The target is a DUF6879 domain-containing protein from Nocardia.

Target sequence: MRAITGELAGEGIYAEYFRAAFSSAVHVEVQDNYGVPDEYEPLARWRDTGEIVETDGGRQWAALVAETTARGVTVARVRVVTVPHSEYTGWLLAASAPNAAAGEQIRWLPRHLADTPPADDYWLFDESTVAFNTVDGDGDTVGLAVTTDPAIAELCVAAWNRLWSKGIDHTTYLESEYATR

Starting minibinder sequence: EEFIVATEFEPENLSERNRRILRSLRTREAVEAYLEAAASESEDDPEEEEIRQRIVPLAKAVLEIHKALEALAA

Modelled complex:
Amino acid sequence: MRAITGELAGEGIYAEYFRAAFSSAVHVEVQDNYGVPDEYEPLARWRDTGEIVETDGGRQWAALVAETTARGVTVARVRVVTVPHSEYTGWLLAASAPNAAAGEQIRWLPRHLADTPPADDYWLFDESTVAFNTVDGDGDTVGLAVTTDPAIAELCVAAWNRLWSKGIDHTTYLESEYATR
Amino acid sequence: EEFIVATEFEPENLSERNRRILRSLRTREAVEAYLEAAASESEDDPEEEEIRQRIVPLAKAVLEIHKALEALAA
């Protein structure tokens, strides 16, 4: 079974949730680094040459996003990031064009401007289903935890709205003082 | 508040005992009970011990999610 993150992961178990969503699929991402083996070589190439390498997983993810947005479902994410950026964040900034082209709305939020962000990454589907990305003590993905508890969904919706309202659109962020660090 | 927990393991490779364990990790109380028991014991079968070593980090992560949600609600 493939581990799922809020990164450039392939379809995996998230595909069911995306295809079932009728209104929105949004995610909060709060880590500066993720242990995603499929990303190791692409990151290294970008580090060495600046080349953006497409992977099978990345193409599958972009296709899932495009399919979902074509049904009129909002797909969005906010990334809370430390400034100055980690190498990983720098790579994500450079590599986000396929997701944006697929219709994903992407915002970035410097951590020092975020009020108490959630401790964990999560996807929120139709404001009702929450899927938390689980990691071990080393930051490696170990699974996900999914709930439809209305009280938990309400908390996650509120946190999403707060972070999204403060987030800086991807195109604007790339031209900001934060992105040159 | 209950979670459906998924893992990187292929489900068809898990024993019925381990499938039952994963299904039981739905509540904070169940996760805490599992972690307390797991801290004091190991499995004799090396394959079962390897699976246990993968379930423990997942259970710890689920516990931290429960704690974070309680703090967020405060």
């Amino acid at each position: 079974m493939r581990a799922i993150t809020g990164e450039l992961a392939g379809e995996g178990i998230y595909a069911e949730y995306f295809r079932a969503a009728f209104s929105s699929a949004v995610h909060v991402e709060v880590q500066d680094n993720y242990g995603v083996p499929d990303e190791y070589e692409p990151l290294a190439r970008w580090r060495d040459t600046g080349e953006i390498v497409e992977t099978d997983g990345g193409r599958q993810w972009a296709a899932l996003v495009a399919e979902t947005t074509a049904r009129g479902v909002t797909v969005a994410r906010v990334r809370v990031v430390t400034v100055p950026h980690s190498e990983y964040t720098g790579w994500l900034l450079a590599a986000s064009a396929p997701n944006a082209a697929a219709g994903e709305q992407i915002r970035w939020l410097p951590r020092h401007l975020a009020d108490t962000p959630p401790a964990d990454d999560y996807w929120l589907f139709d404001e009702s289903t929450v899927a938390f990305n689980t990691v071990d003590g080393d930051g490696d993905t170990v699974g996900l935890a999914v709930t439809t508890d209305p009280a938990i969904a309400e908390l996650c919706v509120a946190a999403w709205n707060r972070l999204w309202s403060k987030g800086i659109d991807h195109t604007t962020y790339l031209e900001s003082e934060y992105a040159t660090r | 508040e209950e979670f459906i927990v998924a893992t990187e393991f292929e489900p068809e490779n898990l024993s019925e005992r381990n499938r039952r364990i994963l299904r039981s990790l739905r509540t904070r109380e169940a996760v805490e009970a599992y972690l307390e028991a797991a801290a004091s014991e190991s499995e004799d079968d090396p394959e079962e011990e390897e699976i246990r070593q993968r379930i423990v980090p997942l259970a710890k992560a689920v516990l931290e999610i429960h704690k974070a949600l309680e703090a967020l609600a405060a």

None of these binders has been made or tested, and all structures and effects on binding are computed predictions.

Q: Binder residue L58, in the third helix, rests against target residues T134, V142 and G143. What does L58M do?

A: The mutation is predicted to be harmful, and the starting design remains the incumbent, the best design so far. The candidate has no reliably modelled position on the target. Branched leucine may fill this spot better than the longer, more flexible methionine.

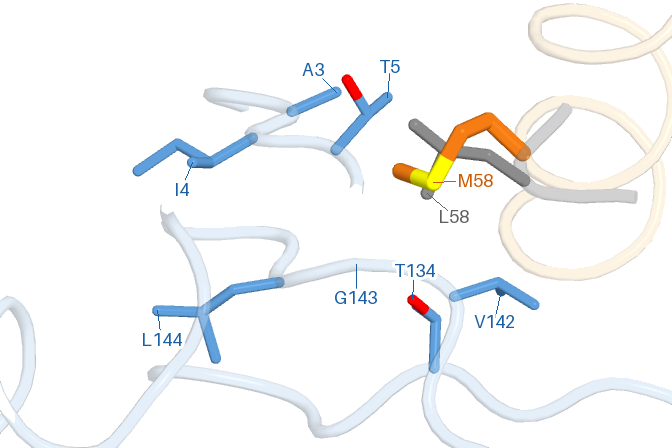
L58M near target residues T134, V142 and G143, with the old side chain gray, the new one orange and the target's residues blue. In every panel, a dashed line is a polar contact in that particular model; the description keeps to bonds found in a majority of the models.

Q: V5, in the binder's strand, only grazes the target's L144. How does V5F fare?

A: Predicted affinity decreases, and valine stays. No trustworthy complex emerges, so the new contacts are unknown. An aromatic ring could be too bulky where the binder's strand pairs with the target's.

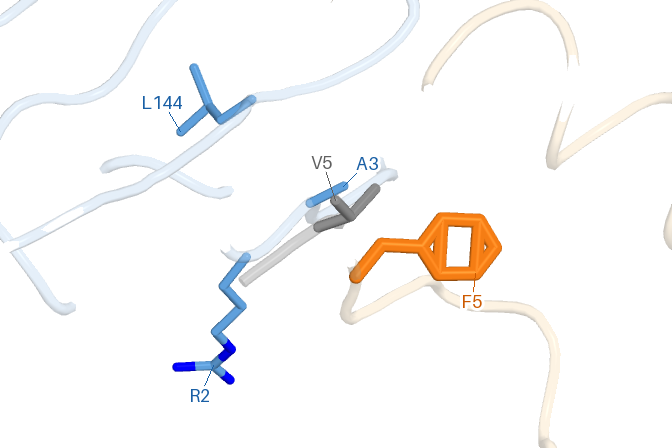
V5F, shown with target residues R2, A3 and L144.

Q: The binder's F3 sits in a loop and nestles among target residues F132, A145, V146, T147 and I152. What follows from F3M?

A: It is computed to be unfavorable and is dropped. The binder can no longer be placed with confidence. Methionine is also nonpolar, but it lacks the flat, rigid ring that probably lets phenylalanine cover this broad patch.

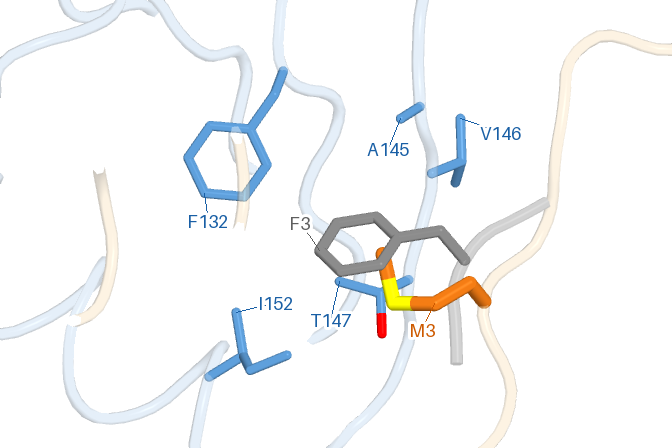
F3M, shown with target residues F132, A145, V146, T147 and I152.

Q: E8, in the loop after the binder's strand, brushes the target's T141 and V142. What is the effect of E8V?

A: The change is predicted to be damaging, so glutamate stays. The binding arrangement becomes uncertain, leaving no contacts to explain the result. A branched, nonpolar residue may suit this loop less well than a flexible, charged one.

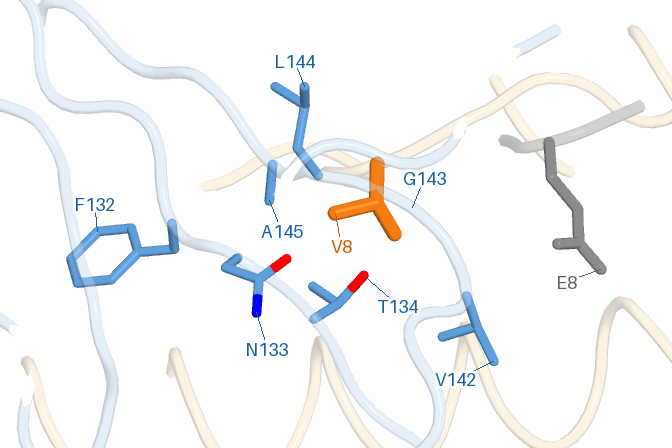
E8V, with the candidate laid onto the earlier design's pose, beside target residues including T134, V142, G143 and L144.

Q: A73, near the end of the binder's third helix, just reaches the target's L155. What happens with A73L?

A: Predicted affinity increases, and this candidate becomes the incumbent. L73 lies against the target's A151, although binder F3 loses its contact with target I152. The longer side chain probably extends the nonpolar contact along the target's helix enough to outweigh that loss.

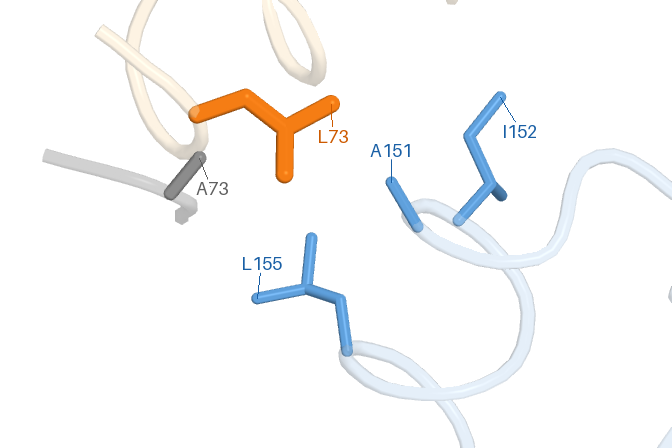
A73L, shown with target residues A151, I152 and L155.

Q: A68, in the same binder helix, has no lasting contact with the target. What does A68R do?

A: It is predicted to be highly advantageous and is carried forward with A73L. R68 forms a salt bridge with D120 in a target loop. Arginine's length and positive charge appear to engage an acidic group that alanine cannot reach.

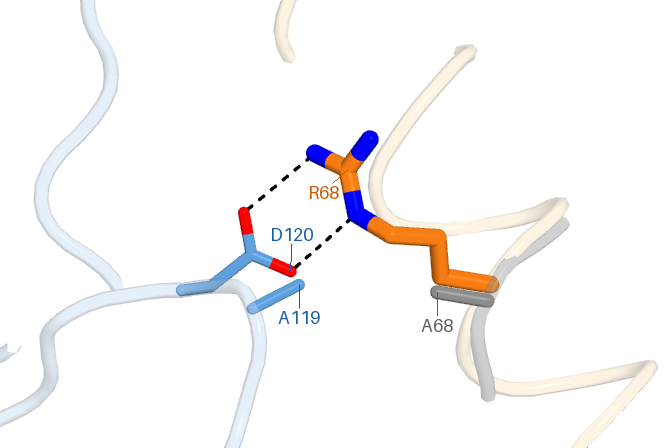
A68R, shown with target residues A119 and D120.

Q: The binder's loop residue F9 makes no consistent contact with the target. How does F9N compare with the incumbent?

A: It is predicted to be harmless but brings no clear gain, so it is not adopted. N9 only skims the target's R2. Exchanging a large ring for a small polar group probably matters little because neither does much at the interface.

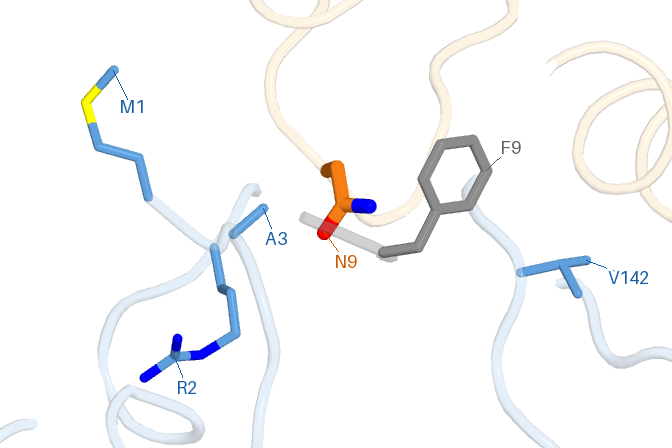
F9N, shown with target residues M1, R2, A3 and V142.

Q: In the incumbent, binder F3 lies against the target's F132, A145, V146 and T147. What comes of F3Y?

A: Predicted affinity decreases sharply, and phenylalanine stays. The binder shifts on the target: Y3 leaves the patch and merely brushes target M1, while binder I4 comes to rest on target R2. Tyrosine adds only a hydroxyl, which suggests that the site has no room or no hydrogen-bond partner for it.

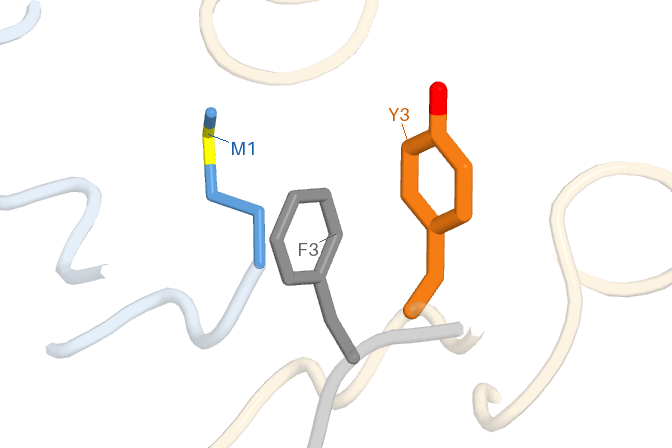
F3Y near target residue M1, with the old binder laid onto the new pose.

Q: R19, in the binder's first helix, has no regular partner on the target. What is the effect of R19K?

A: The swap is predicted to be tolerated, with about the same result as the incumbent, which stays. K19 finds no steady partner either. Keeping the positive charge at a position outside the interface plausibly changes little.

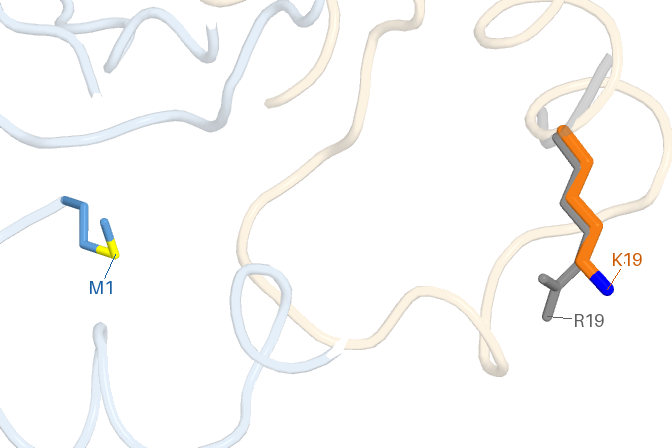
R19K, shown with target residue M1.

Q: A61, in the binder's third helix, sits against the target's T134. How does A61V fare?

A: It is computed to be unfavorable, so alanine is retained. V61 still meets T134 and also reaches the target's D136. The extra bulk may crowd a close fit or press a nonpolar group against a charged one, and valine is generally less suited to helices than alanine.

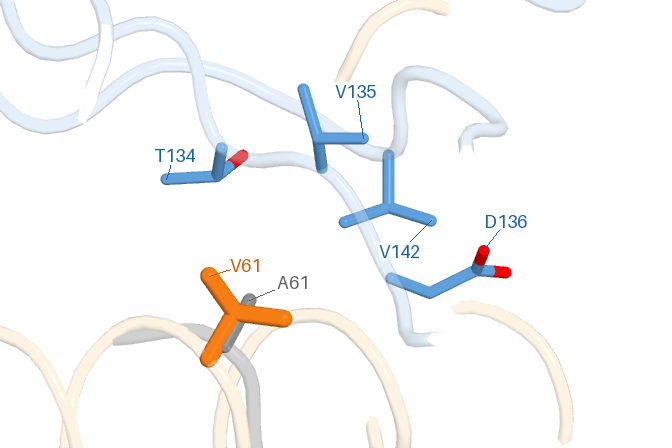
A61V, shown with target residues T134, V135, D136 and V142.

Q: Binder A61 meets the target's T134, and I65, a helical turn later, meets the target's F132. What happens when A61T and I65V are combined?

A: The pair is predicted to be very damaging, and neither mutation is kept. No dependable complex is modelled. Threonine may crowd position 61, and the shorter valine may cover F132 less well, but their effects cannot be separated here.

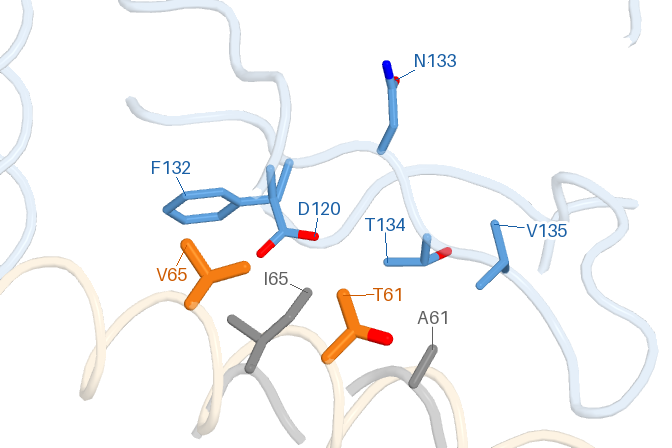
A61T and I65V, shown with target residues including D120, F132 and T134.

Q: The binder's loop residue E2 makes a backbone hydrogen bond to target T147, while its I65 leans on target F132. What do E2D and I65K do together?

A: Predicted affinity decreases greatly, and the incumbent stands. Where this candidate would sit is unclear. Placing charged lysine against an aromatic surface is a plausible cause, since E2D keeps its charge and a backbone bond need not depend on the side chain. Still, neither mutation is tried alone.

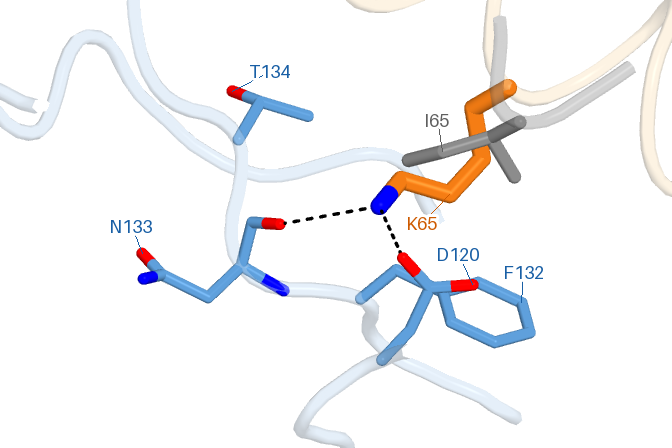
I65K, shown with target residues D120, F132, N133 and T134.

Q: T7, in the binder's strand, lightly touches the target's I4, V142 and G143. What does T7L do?

A: It is predicted to be helpful and joins A68R and A73L in the incumbent. L7 grazes the target's I13, V142 and G143. A longer, nonpolar side chain may suit these neighbors better, though such faint contacts do not fully explain the gain.

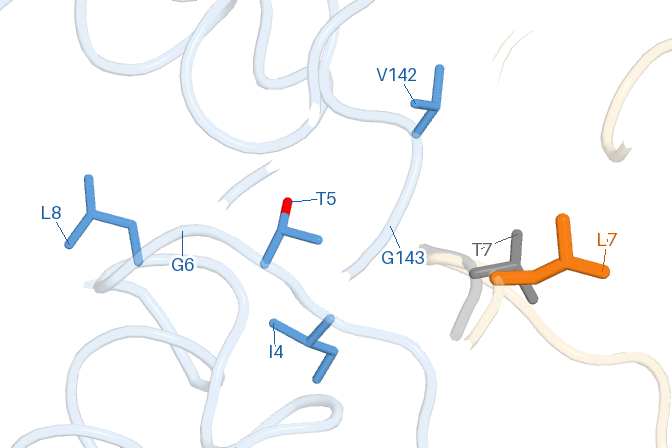
T7L, shown with target residues including I4, L8, V142 and G143.

Q: Binder residues F3 and I65 both rest on the target's F132, and F3 also meets target A145, V146 and T147. How does F3I with I65K fare?

A: The combination is computed to be strongly unfavorable and is discarded. It yields no convincing placement on the target. Losing the ring and adding a charge could each disturb the nonpolar cluster around F132. Both candidates containing I65K do very poorly, which casts suspicion on lysine without isolating it.

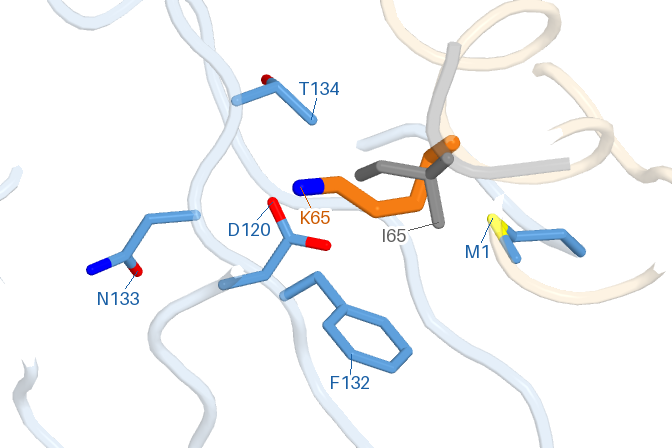
I65K, shown with target residues M1, D120, F132, N133 and T134.

Q: What about F3V alone, replacing the binder ring that spans target F132, A145, V146 and T147?

A: It is predicted to be harmful, and the incumbent is unchanged. Of those contacts, V3 keeps only A145, and binder L72 also loses its hold on target L155. Valine seems too small to cover the patch. Together with methionine and tyrosine, it suggests that the site favors a large, flat, wholly nonpolar side chain.

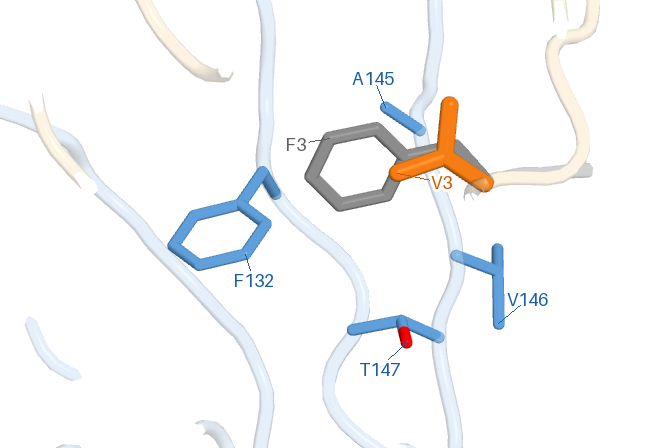
F3V, shown with target residues F132, A145, V146 and T147.

Q: The binder's strand residue L7 makes glancing contact with target I13, V142 and G143. What is the effect of L7I?

A: Predicted affinity decreases steeply, so leucine stays. I7 only brushes the target's A3. Binder E8 loses both its backbone hydrogen bond and its packing with target V142, and binder F3 loses contact with target V146. Isoleucine is the same size as leucine but branches closer to the backbone, which may disturb the way the two strands line up.

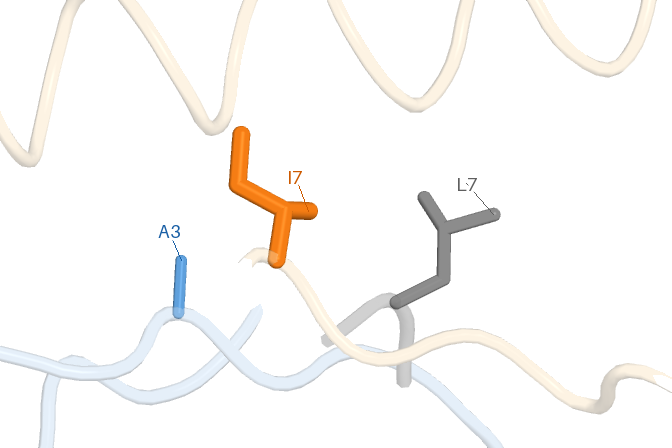
L7I near target residue A3, with the old binder laid onto the new pose.

Q: The binder's F9 now skims target A3, and its P57, in the third helix, just reaches target D136 and V142. What happens with F9N and P57A together?

A: The pair is computed to be favorable, and both mutations enter the incumbent. N9 has no persistent target contact, and A57 only grazes V142, so new contacts do not explain the gain. Alanine may steady the helix by supplying the backbone hydrogen bond that proline cannot donate. The neutral result for F9N alone points toward P57A, although that comparison predates the nearby T7L.

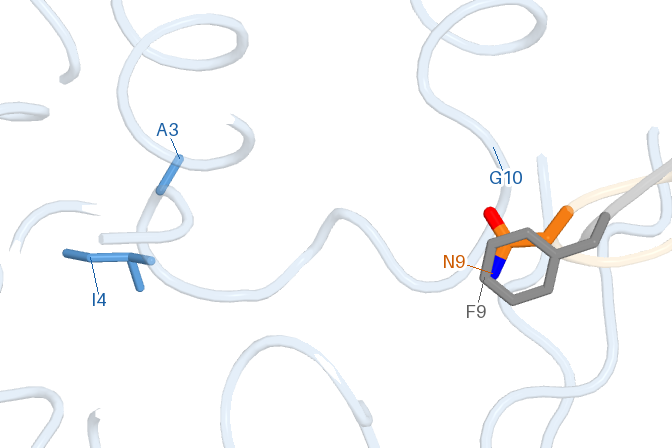
F9N, shown with target residues A3, I4 and G10.

Q: In this incumbent, binder L7 lightly touches the target's V142 and G143. How does L7S fare?

A: It is predicted to be damaging, and leucine is kept. S7 brushes the same residues, but binder V5 loses contact with target A145, as does binder I65 with target D120. Since threonine, isoleucine and serine all compare poorly with leucine, its particular size and shape may help seat the rest of the interface.

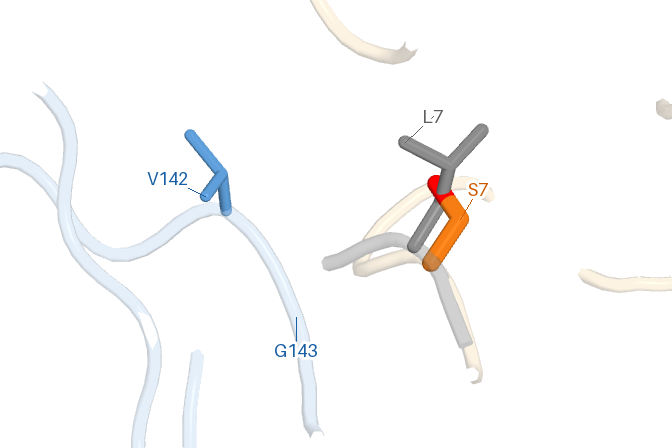
L7S, shown with target residues V142 and G143.

Q: Which design is best overall?

A: The candidate carrying T7L, F9N, P57A, A68R and A73L is computed to be far more favorable than the starting design, and its interface is modelled with confidence.

Its sequence is: EEFIVALENEPENLSERNRRILRSLRTREAVEAYLEAAASESEDDPEEEEIRQRIVALAKAVLEIHKRLEALLA

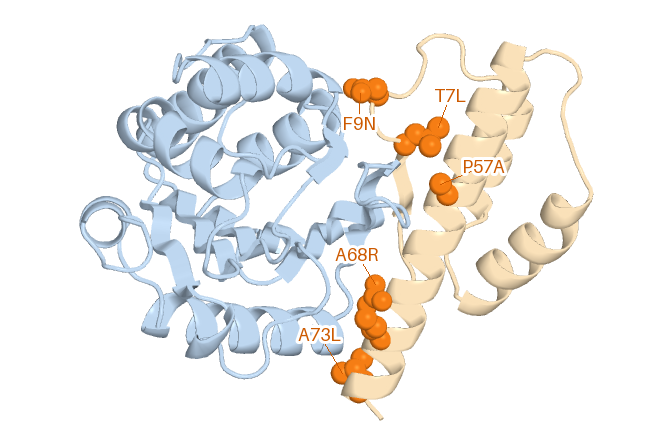
The whole final complex, with the target pale blue, the binder pale orange and the side chains that differ from the start as orange spheres.

Q: What does this target want from a binder?

A: The predictions favor a strand that pairs with the target's own, backed by a helix that covers the neighboring surface. Binder residues I4, A6 and E8 form backbone hydrogen bonds with target V146, L144 and V142, respectively, and binder E2 bonds to target T147. Along this stretch of the binder, the preferred side chains are phenylalanine at 3, against the patch around target F132, a compact valine at 5, leucine at 7 and glutamate rather than valine at 8.

On the binder's helix, the predictions favor leucine at 58 and a small alanine at 61 against target T134, nonpolar I65 and L69 over target F132, and leucines at 72 and 73 against the target helix bearing A151 and L155. Arginine at 68, paired with target D120, gives the largest predicted gain of any single mutation. Alanine may be preferable to proline at 57, though it is tried only alongside F9N.

The predictions argue against replacing the binder's F3, even with tyrosine, and against an aromatic ring at 5, isoleucine or small polar residues at 7, methionine at 58 and added bulk at 61. Shortening or charging position 65 also looks unfavorable, though that evidence comes only from paired mutations.